Substitutions in a nanobody designed against phosphoribosyl-ATP pyrophosphatase

Target: MSGAGEEDTFEKLYGIILDRLERRPEGSYTASLADRGMGHVARKVGEEAAELMVAALTGEGVAAEAADLIYHVLVLLAMTGVGLEGLKAELERRMPGAGDVGDGKKS

Starting nanobody: QVQLVESGGGLVQAGDSLRLSCAASGLTFRNLFLGWFRQAPGREREFVASIELKDGDTYGTDSVKGRFAISRDNAKNTMYLQMNSLKPEDTAVYYCAAMRPSFGDFLALYWGQGTQVTVSS

Modelled complex:
């Protein structure tokens, strides 16, 4: 029974985000973001992107700032309904030699 | 080393106001929040309010919404909790905390020693 794969970290994180958006428990940062509204979350995404730029140029804290950015992006995606699967599909569609090559339809 | 020191607790009557202070020193993390939790006897510690140090955004639990306000004085590295229209159910030990969001919830990294607030009916 040990063959069940662990969810990858992004799937685990996205699951936490969805749970908090649905249940809205007190003390939830994710729920608090949603309560402030989509415009607030969008602003946080912009701020975290700027922080990542600074971290990259100074060489300090890059992973932490990238994690902050990715988290807020995932919150925004959940609120729009696109979600992690929508993001994965878009990325795979654009990969060279990957996922879309074998799905061409014959005309 | 991070240190958090609360002050301003005390005994008050229902309907009164009280202001708690939290002096913070040694903060080295970016994107930190400061905030307040409280613990009534026999209950679990619960989140009250927080303020993001970088942009001043504030967050608070529904049970105190409209009655408590969190703020900060950047010049003194001090955070405040203004508590208005106090009720006996607000009786608790109030803890200052330095936090980072733990993707979903606030995660306290450092705690103060707490200050007692008692509201008599």
């Amino acid at each position: 029974m040990s063959g069940a794969g662990e969810e990858d970290t992004f799937e685990k994180l996205y699951g936490i985000i969805l749970d908090r958006l649905e249940r809205r428990p007190e003390g939830s940062y994710t729920a608090s973001l949603a309560d402030r509204g989509m415009g607030h979350v969008a602003r946080k995404v912009g701020e975290e992107a700027a922080e990542l730029m600074v971290a990259a140029l100074t060489g300090e804290g890059v992973a932490a700032e990238a994690a902050d950015l990715i988290y807020h992006v995932l919150v925004l995606l959940a609120m729009t309904g696109v979600g992690l699967e929508g993001l994965k599909a878009e990325l795979e569609r654009r990969m060279p030699g990957a996922g879309d090559v074998g799905d061409g339809k014959k005309s | 080393q991070v240190q958090l020191v609360e002050s301003g607790g005390g005994l008050v009557q229902a309907g009164d106001s009280l202001r708690l202070s939290c002096a913070a020193s040694g903060l080295t993390f970016r994107n930190l929040f400061l905030g307040w939790f409280r613990q009534a006897p026999g209950r679990e510690r619960e989140f009250v309010a927080s303020i993001e140090l970088k942009d001043g955004d504030t967050y608070g639990t529904d049970s105190v919404k409209g009655r408590f306000a969190i703020s900060r004085d950047n010049a003194k590295n001090t955070m405040y909790l203004q508590m208005n229209s106090l009720k006996p159910e607000d009786t608790a030990v109030y803890y200052c905390a330095a936090m980072r969001p733990s993707f979903g919830d606030f995660l306290a990294l450092y705690w103060g020693q707490g200050t007692q607030v008692t509201v008599s009916s």

The site was mostly helical, with a loop at target E26–S28. The binder's CDR3 lay against that loop, Y29 and a hydrophobic patch around L13 and Y71. CDR2 faced basic R36, R43 and K44, while CDR1 faced acidic E51, E65 and D68. Numbering is sequential along each chain, not an antibody scheme. All structures and outcomes here are predictions, not measurements.

1. In the N31A+Y59T mutant, the predicted interaction was weakened. Binder N31 (CDR1) had hydrogen-bonded to target E65 and D68, while Y59 (CDR2) had packed on Y29 and S32 and hydrogen-bonded to H40. No reliable pose emerged, and either shortened side chain could have been responsible.

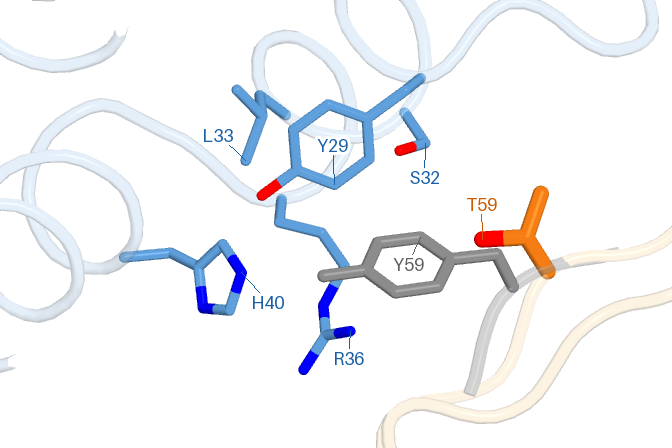
Y59T near target Y29, S32 and H40, with the old side chain gray, the new one orange and target residues blue. Here and below, any dashes link polar atoms that lie close in one sampled model; the description keeps to bonds found in a majority of the models.

2. The D55R+D105S mutant's affinity was estimated to be lower than that of the running best, still the starting design. Binder D55 (CDR2) had formed salt bridges with target R43 and K44, and D105 (CDR3) with R20. The new pose was uncertain, but removing acids that faced basic residues was a plausible cause.

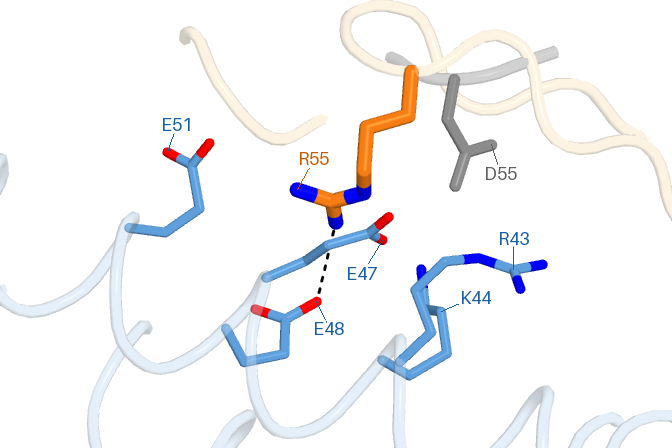
D55R near target R43, K44 and E47.

3. With D105K alone, predicted affinity fell. The binder could not be placed confidently. Lysine replaced the acid paired with target R20, so attraction probably became repulsion.

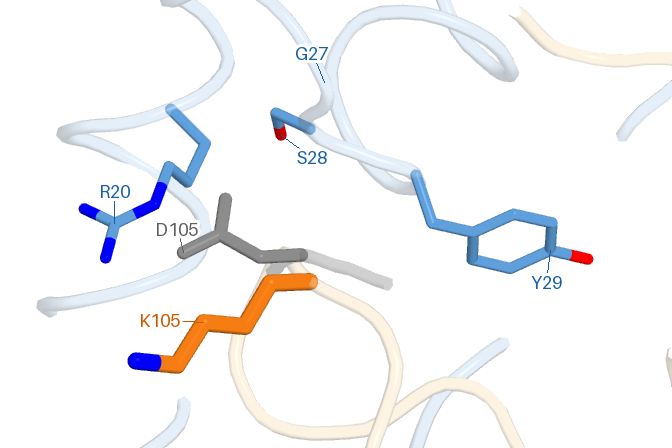
D105K near target R20.

4. D57E+F103W roughly matched the running best in predicted binding and was not kept. In CDR2, D57 had paired with target R36 and R43, whereas glutamate retained only R36. In CDR3, tryptophan packed on target L13 and I16 instead of L13, A67 and Y71. Binder T61 also lost its hydrogen bond to target E26. Preserving charge and hydrophobic character may have cushioned these changes.

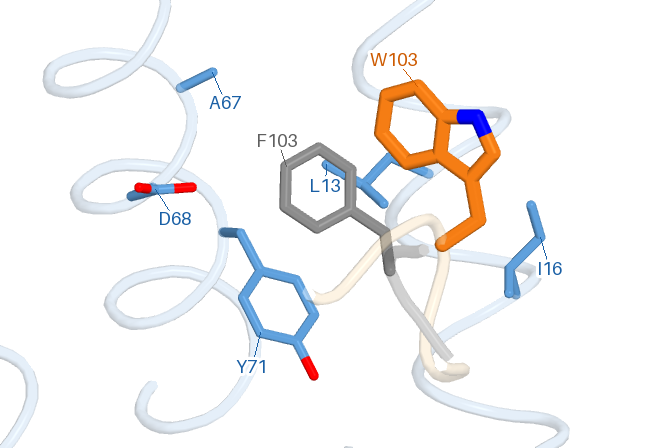
F103W near target L13, I16 and Y71.

5. For P101S+F106I, modelled binding deteriorated. Both original CDR3 residues had packed on target Y29, with F106 also touching G27. Losing their rings may have loosened the grip on Y29, though no dependable pose was available to show it.

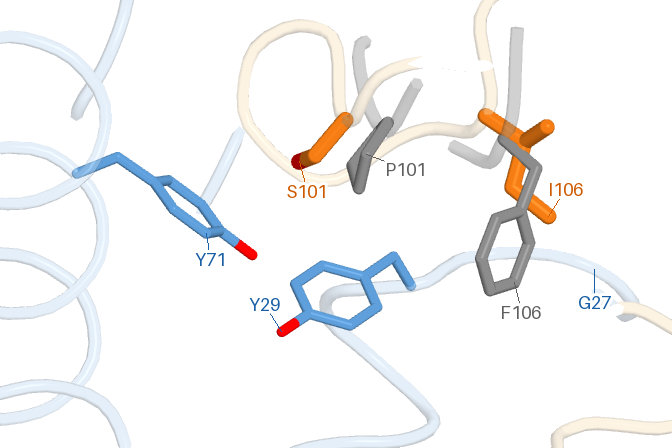
P101S+F106I near target G27, Y29 and Y71.

6. Once D57M+G104K+D105G+F106L was introduced, the predicted interaction weakened sharply and the pose became unreliable. The set removed the acids paired with target R36, R43 and R20, along with the ring against Y29. It also put lysine near R20, where binder G104 had made backbone hydrogen bonds to target S28, Y29 and T30. No single cause could be separated out.

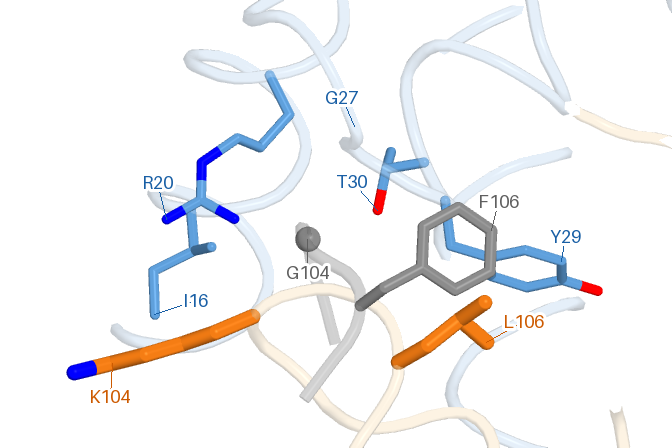
G104K+F106L near target R20, Y29 and T30.

7. In the F33M+E52Y+F103Q+D105Y mutant, the computed interaction was weakened. Binder F33 (CDR1) had packed on target Y29, and F103 on the hydrophobic patch. E52 (CDR2) and D105 had paired with target K44 and R20. Packing and charge pairing may both have suffered, but there was no trustworthy pose to inspect.

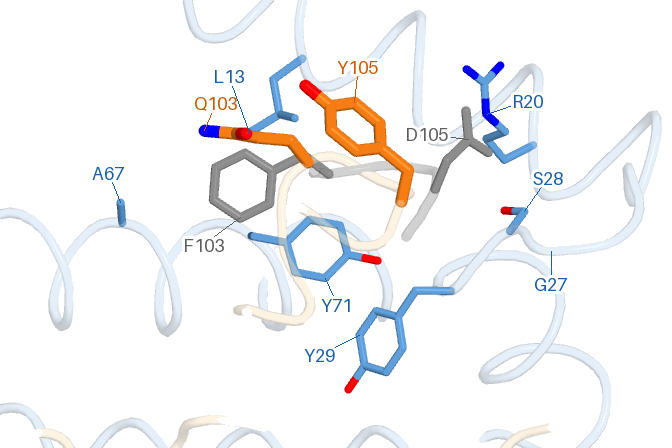
F103Q+D105Y near target L13, R20 and Y71.

8. Affinity for E52S+Y59L+G104A+F106W was estimated to be close to that of the running best, which stayed. S52 gave up the salt bridge to target K44, L59 retained only packing on S32, and A104's backbone bonded to R20 instead of S28–T30. W106 packed on Y29 and hydrogen-bonded to the G27 backbone. Elsewhere, binder D105 lost target R20, while binder R100 gained a salt bridge to target E65. Gains and losses may have cancelled.

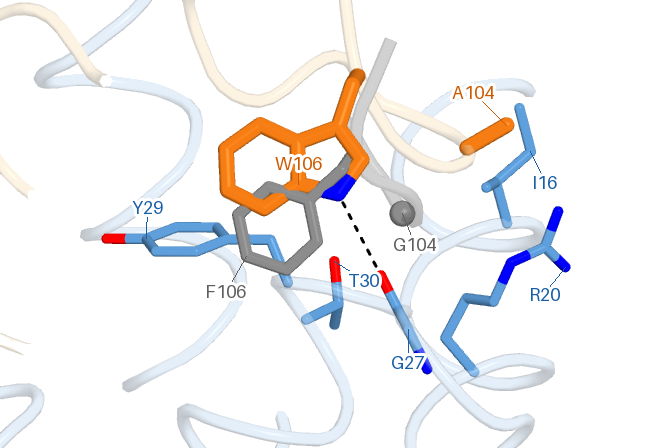
G104A+F106W near target R20, G27 and Y29.

9. With F103W alone, predicted affinity held steady, and the substitution was not kept. Tryptophan packed on target L13 but lost A67 and Y71. The patch apparently tolerated a larger ring without rewarding it.

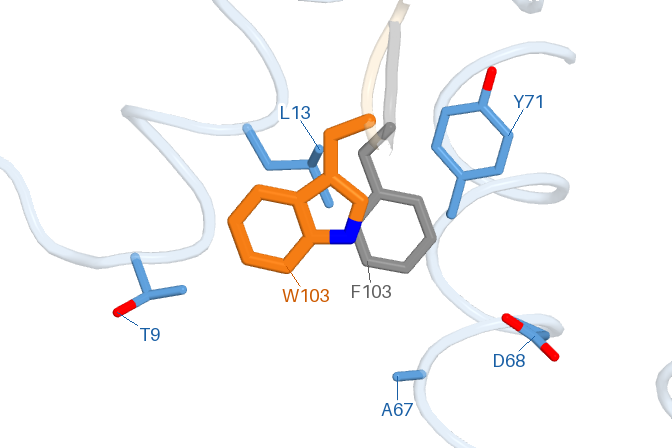
F103W near target L13, A67 and Y71.

10. P101R outperformed the running best in predicted binding and replaced it. Proline had only packed on target Y29. Arginine kept that contact, added H72 and formed salt bridges with E48 and D68. Reaching these acids probably outweighed its proximity to target K44 and the loss of binder N31's hydrogen bond to target E65.

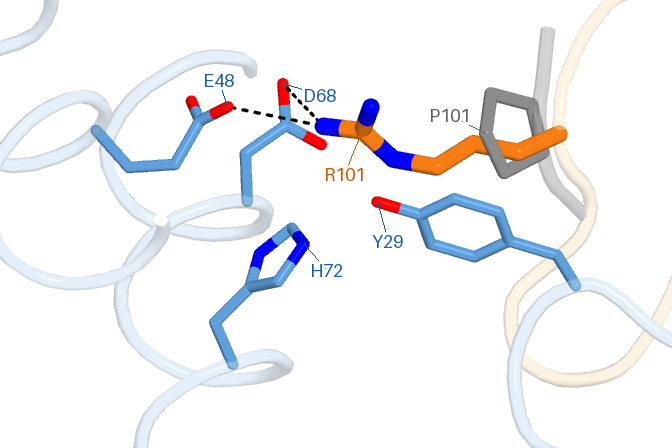
P101R near target Y29, E48, D68 and H72.

11. For D57K+Y59W, modelled binding deteriorated greatly, leaving no credible pose. In the running best, binder D57 paired with target R43 and K44, which lysine would probably repel. Tryptophan may also have fitted poorly where Y59 had packed on target Y29, S32 and R36 and hydrogen-bonded to H40.

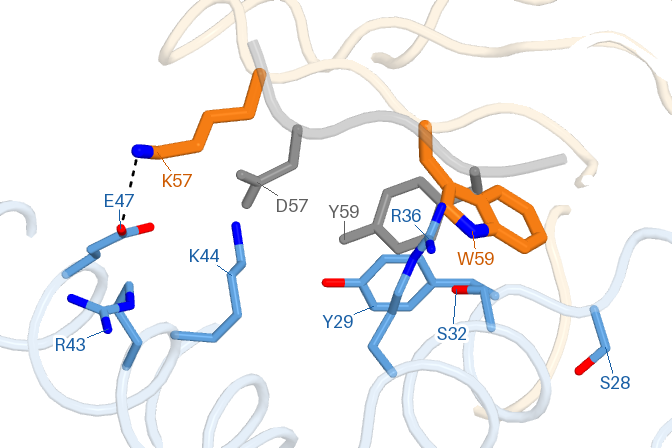
D57K+Y59W near target Y29, R36, R43 and K44.

12. Once R30K+D57M+R101T+G104H was introduced, the predicted interaction weakened severely. Lysine kept the charge with which R30 (CDR1) had paired with target E65. However, M57 and T101 could not replace the salt bridges to R43/K44 and E48/D68, and histidine added bulk beside target S28–T30. With the pose unresolved, their separate effects remained unknown.

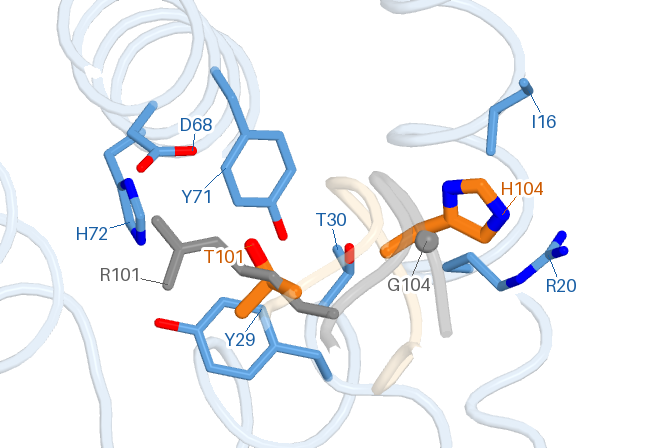
R101T+G104H near target Y29, T30 and D68.

13. In the N31R+G104V mutant, the predicted interaction was strengthened, making it the running best. Where N31 had hydrogen-bonded to target D68, arginine formed salt bridges with E48, E65 and D68. Valine kept glycine's backbone bonds and added packing on target I16, R20 and Y71. Binder R101 lost target E48, and F103 lost L13. Either substitution could have driven the gain, one by matching charge and the other by filling space.

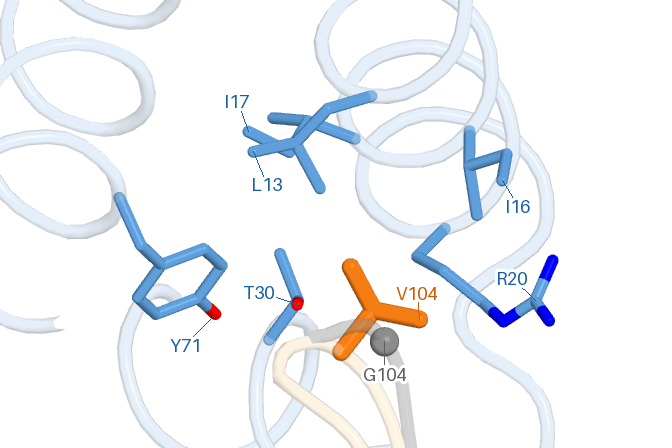
G104V near target I16, R20, T30 and Y71.

14. Affinity for R30F+D55Q+V104P+D105N was estimated to be far below that of the running best. Binder R30 had only grazed target E65, and phenylalanine found no stable partner. The neutral amides at 55 and 105 lost the salt bridges to target K44 and R20, plausibly a major cost. Proline kept much of valine's contact but lost Y71 packing and a hydrogen bond to T30.

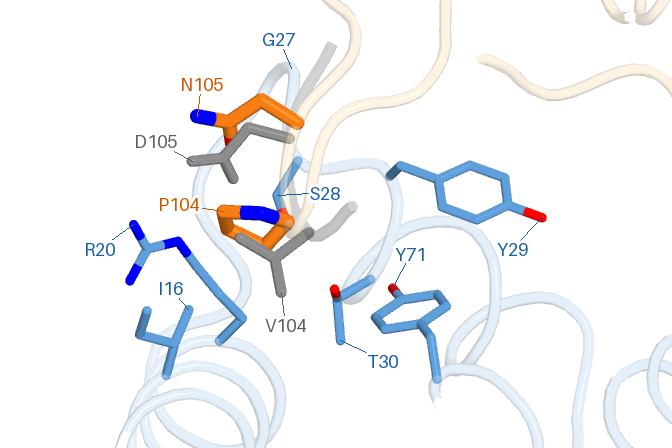
V104P+D105N near target I16, R20, T30 and Y71.

15. With T58N+F103L+F106W+L107V, predicted affinity rose, and the set was carried forward. N58 (CDR2) preserved threonine's backbone hydrogen bond to target R36. L103 packed on target L13 and Y71 instead of A67 and Y71. W106 lost a backbone bond to G27 but extended its packing from G27–Y29 to S32. Position 107 (CDR3) had no lasting contact before or after. Better packing at 103 or 106 seemed the likeliest explanation.

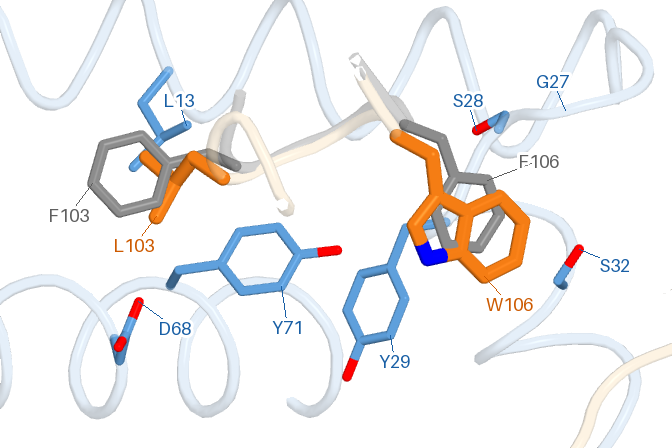
F103L+F106W near target L13, Y29, S32 and Y71.

16. W106L underperformed the running best in predicted binding. Leucine regained the backbone bond to target G27 but packed only on Y29, giving up packing on G27, S28 and S32. Binder R31 also lost target E48. This single substitution suggested that a broad ring suited the surface better than a smaller aliphatic side chain.

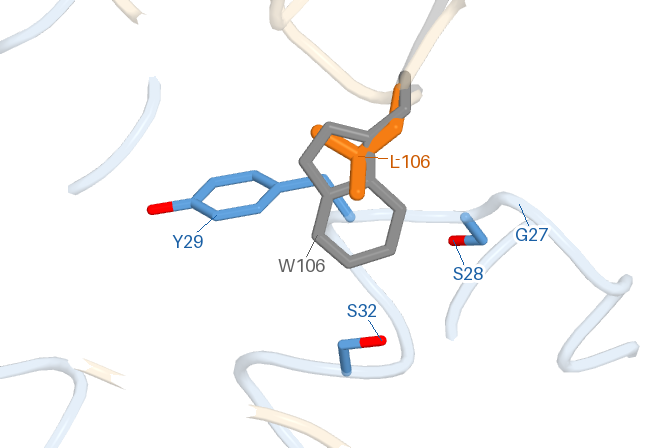
W106L near target G27, S28, Y29 and S32.

17. For D57T+N58G+R101V+D105K, modelled binding deteriorated steeply. T57 packed on target R36 and H40, G58 kept the backbone bond to R36, and V101 still touched Y29. But the salt bridges from binder 57 to target R43/K44, 101 to D68 and 105 to R20 disappeared, as did D55's to K44. The remaining packing apparently could not make up for the lost charge pairing.

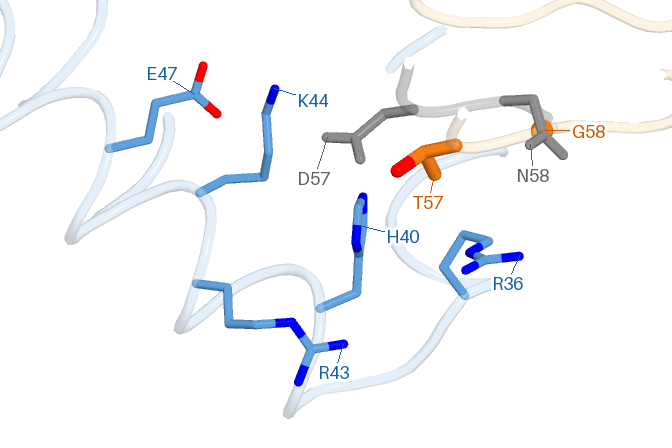
D57T+N58G near target R36, H40, R43 and K44.

The best design overall was mutant 15, carrying N31R+T58N+P101R+F103L+G104V+F106W+L107V. It had a confidently modelled interface and was predicted to bind far better than the start.

Final nanobody: QVQLVESGGGLVQAGDSLRLSCAASGLTFRRLFLGWFRQAPGREREFVASIELKDGDNYGTDSVKGRFAISRDNAKNTMYLQMNSLKPEDTAVYYCAAMRRSLVDWVALYWGQGTQVTVSS

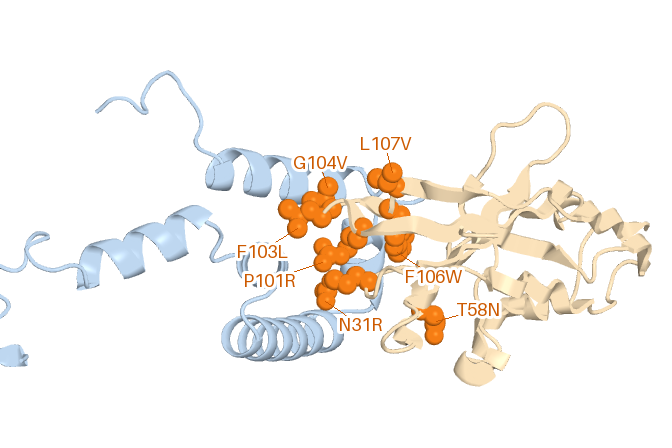
The final complex, with the target pale blue, the binder pale orange and side chains that differ from the start as orange spheres.

The predictions favored matching charge patch by patch. That meant arginines at binder 101 and 31 facing target D68 and the nearby E48 and E65, acids at 55 and 57 facing R43 and K44, and aspartate at 105 facing R20. Support was most direct at 101 and 105, which were each changed alone, although mutant 8 showed that losing the R20 salt bridge could be tolerated alongside other changes.

For packing, they favored tryptophan at binder 106 across target G27, S28, Y29 and S32, with F33 and Y59 also retained against Y29. The patch at target L13, I16 and Y71 accepted a hydrophobic residue at 103, with no benefit from extra bulk, and a compact valine at 104 that kept its backbone bonds to Y29 and T30. Position 58 made its contact through the backbone. The predictions argued against positive charge at 105, and probably at 55 and 57, against shrinking 106 to leucine, and against removing several salt bridges at once.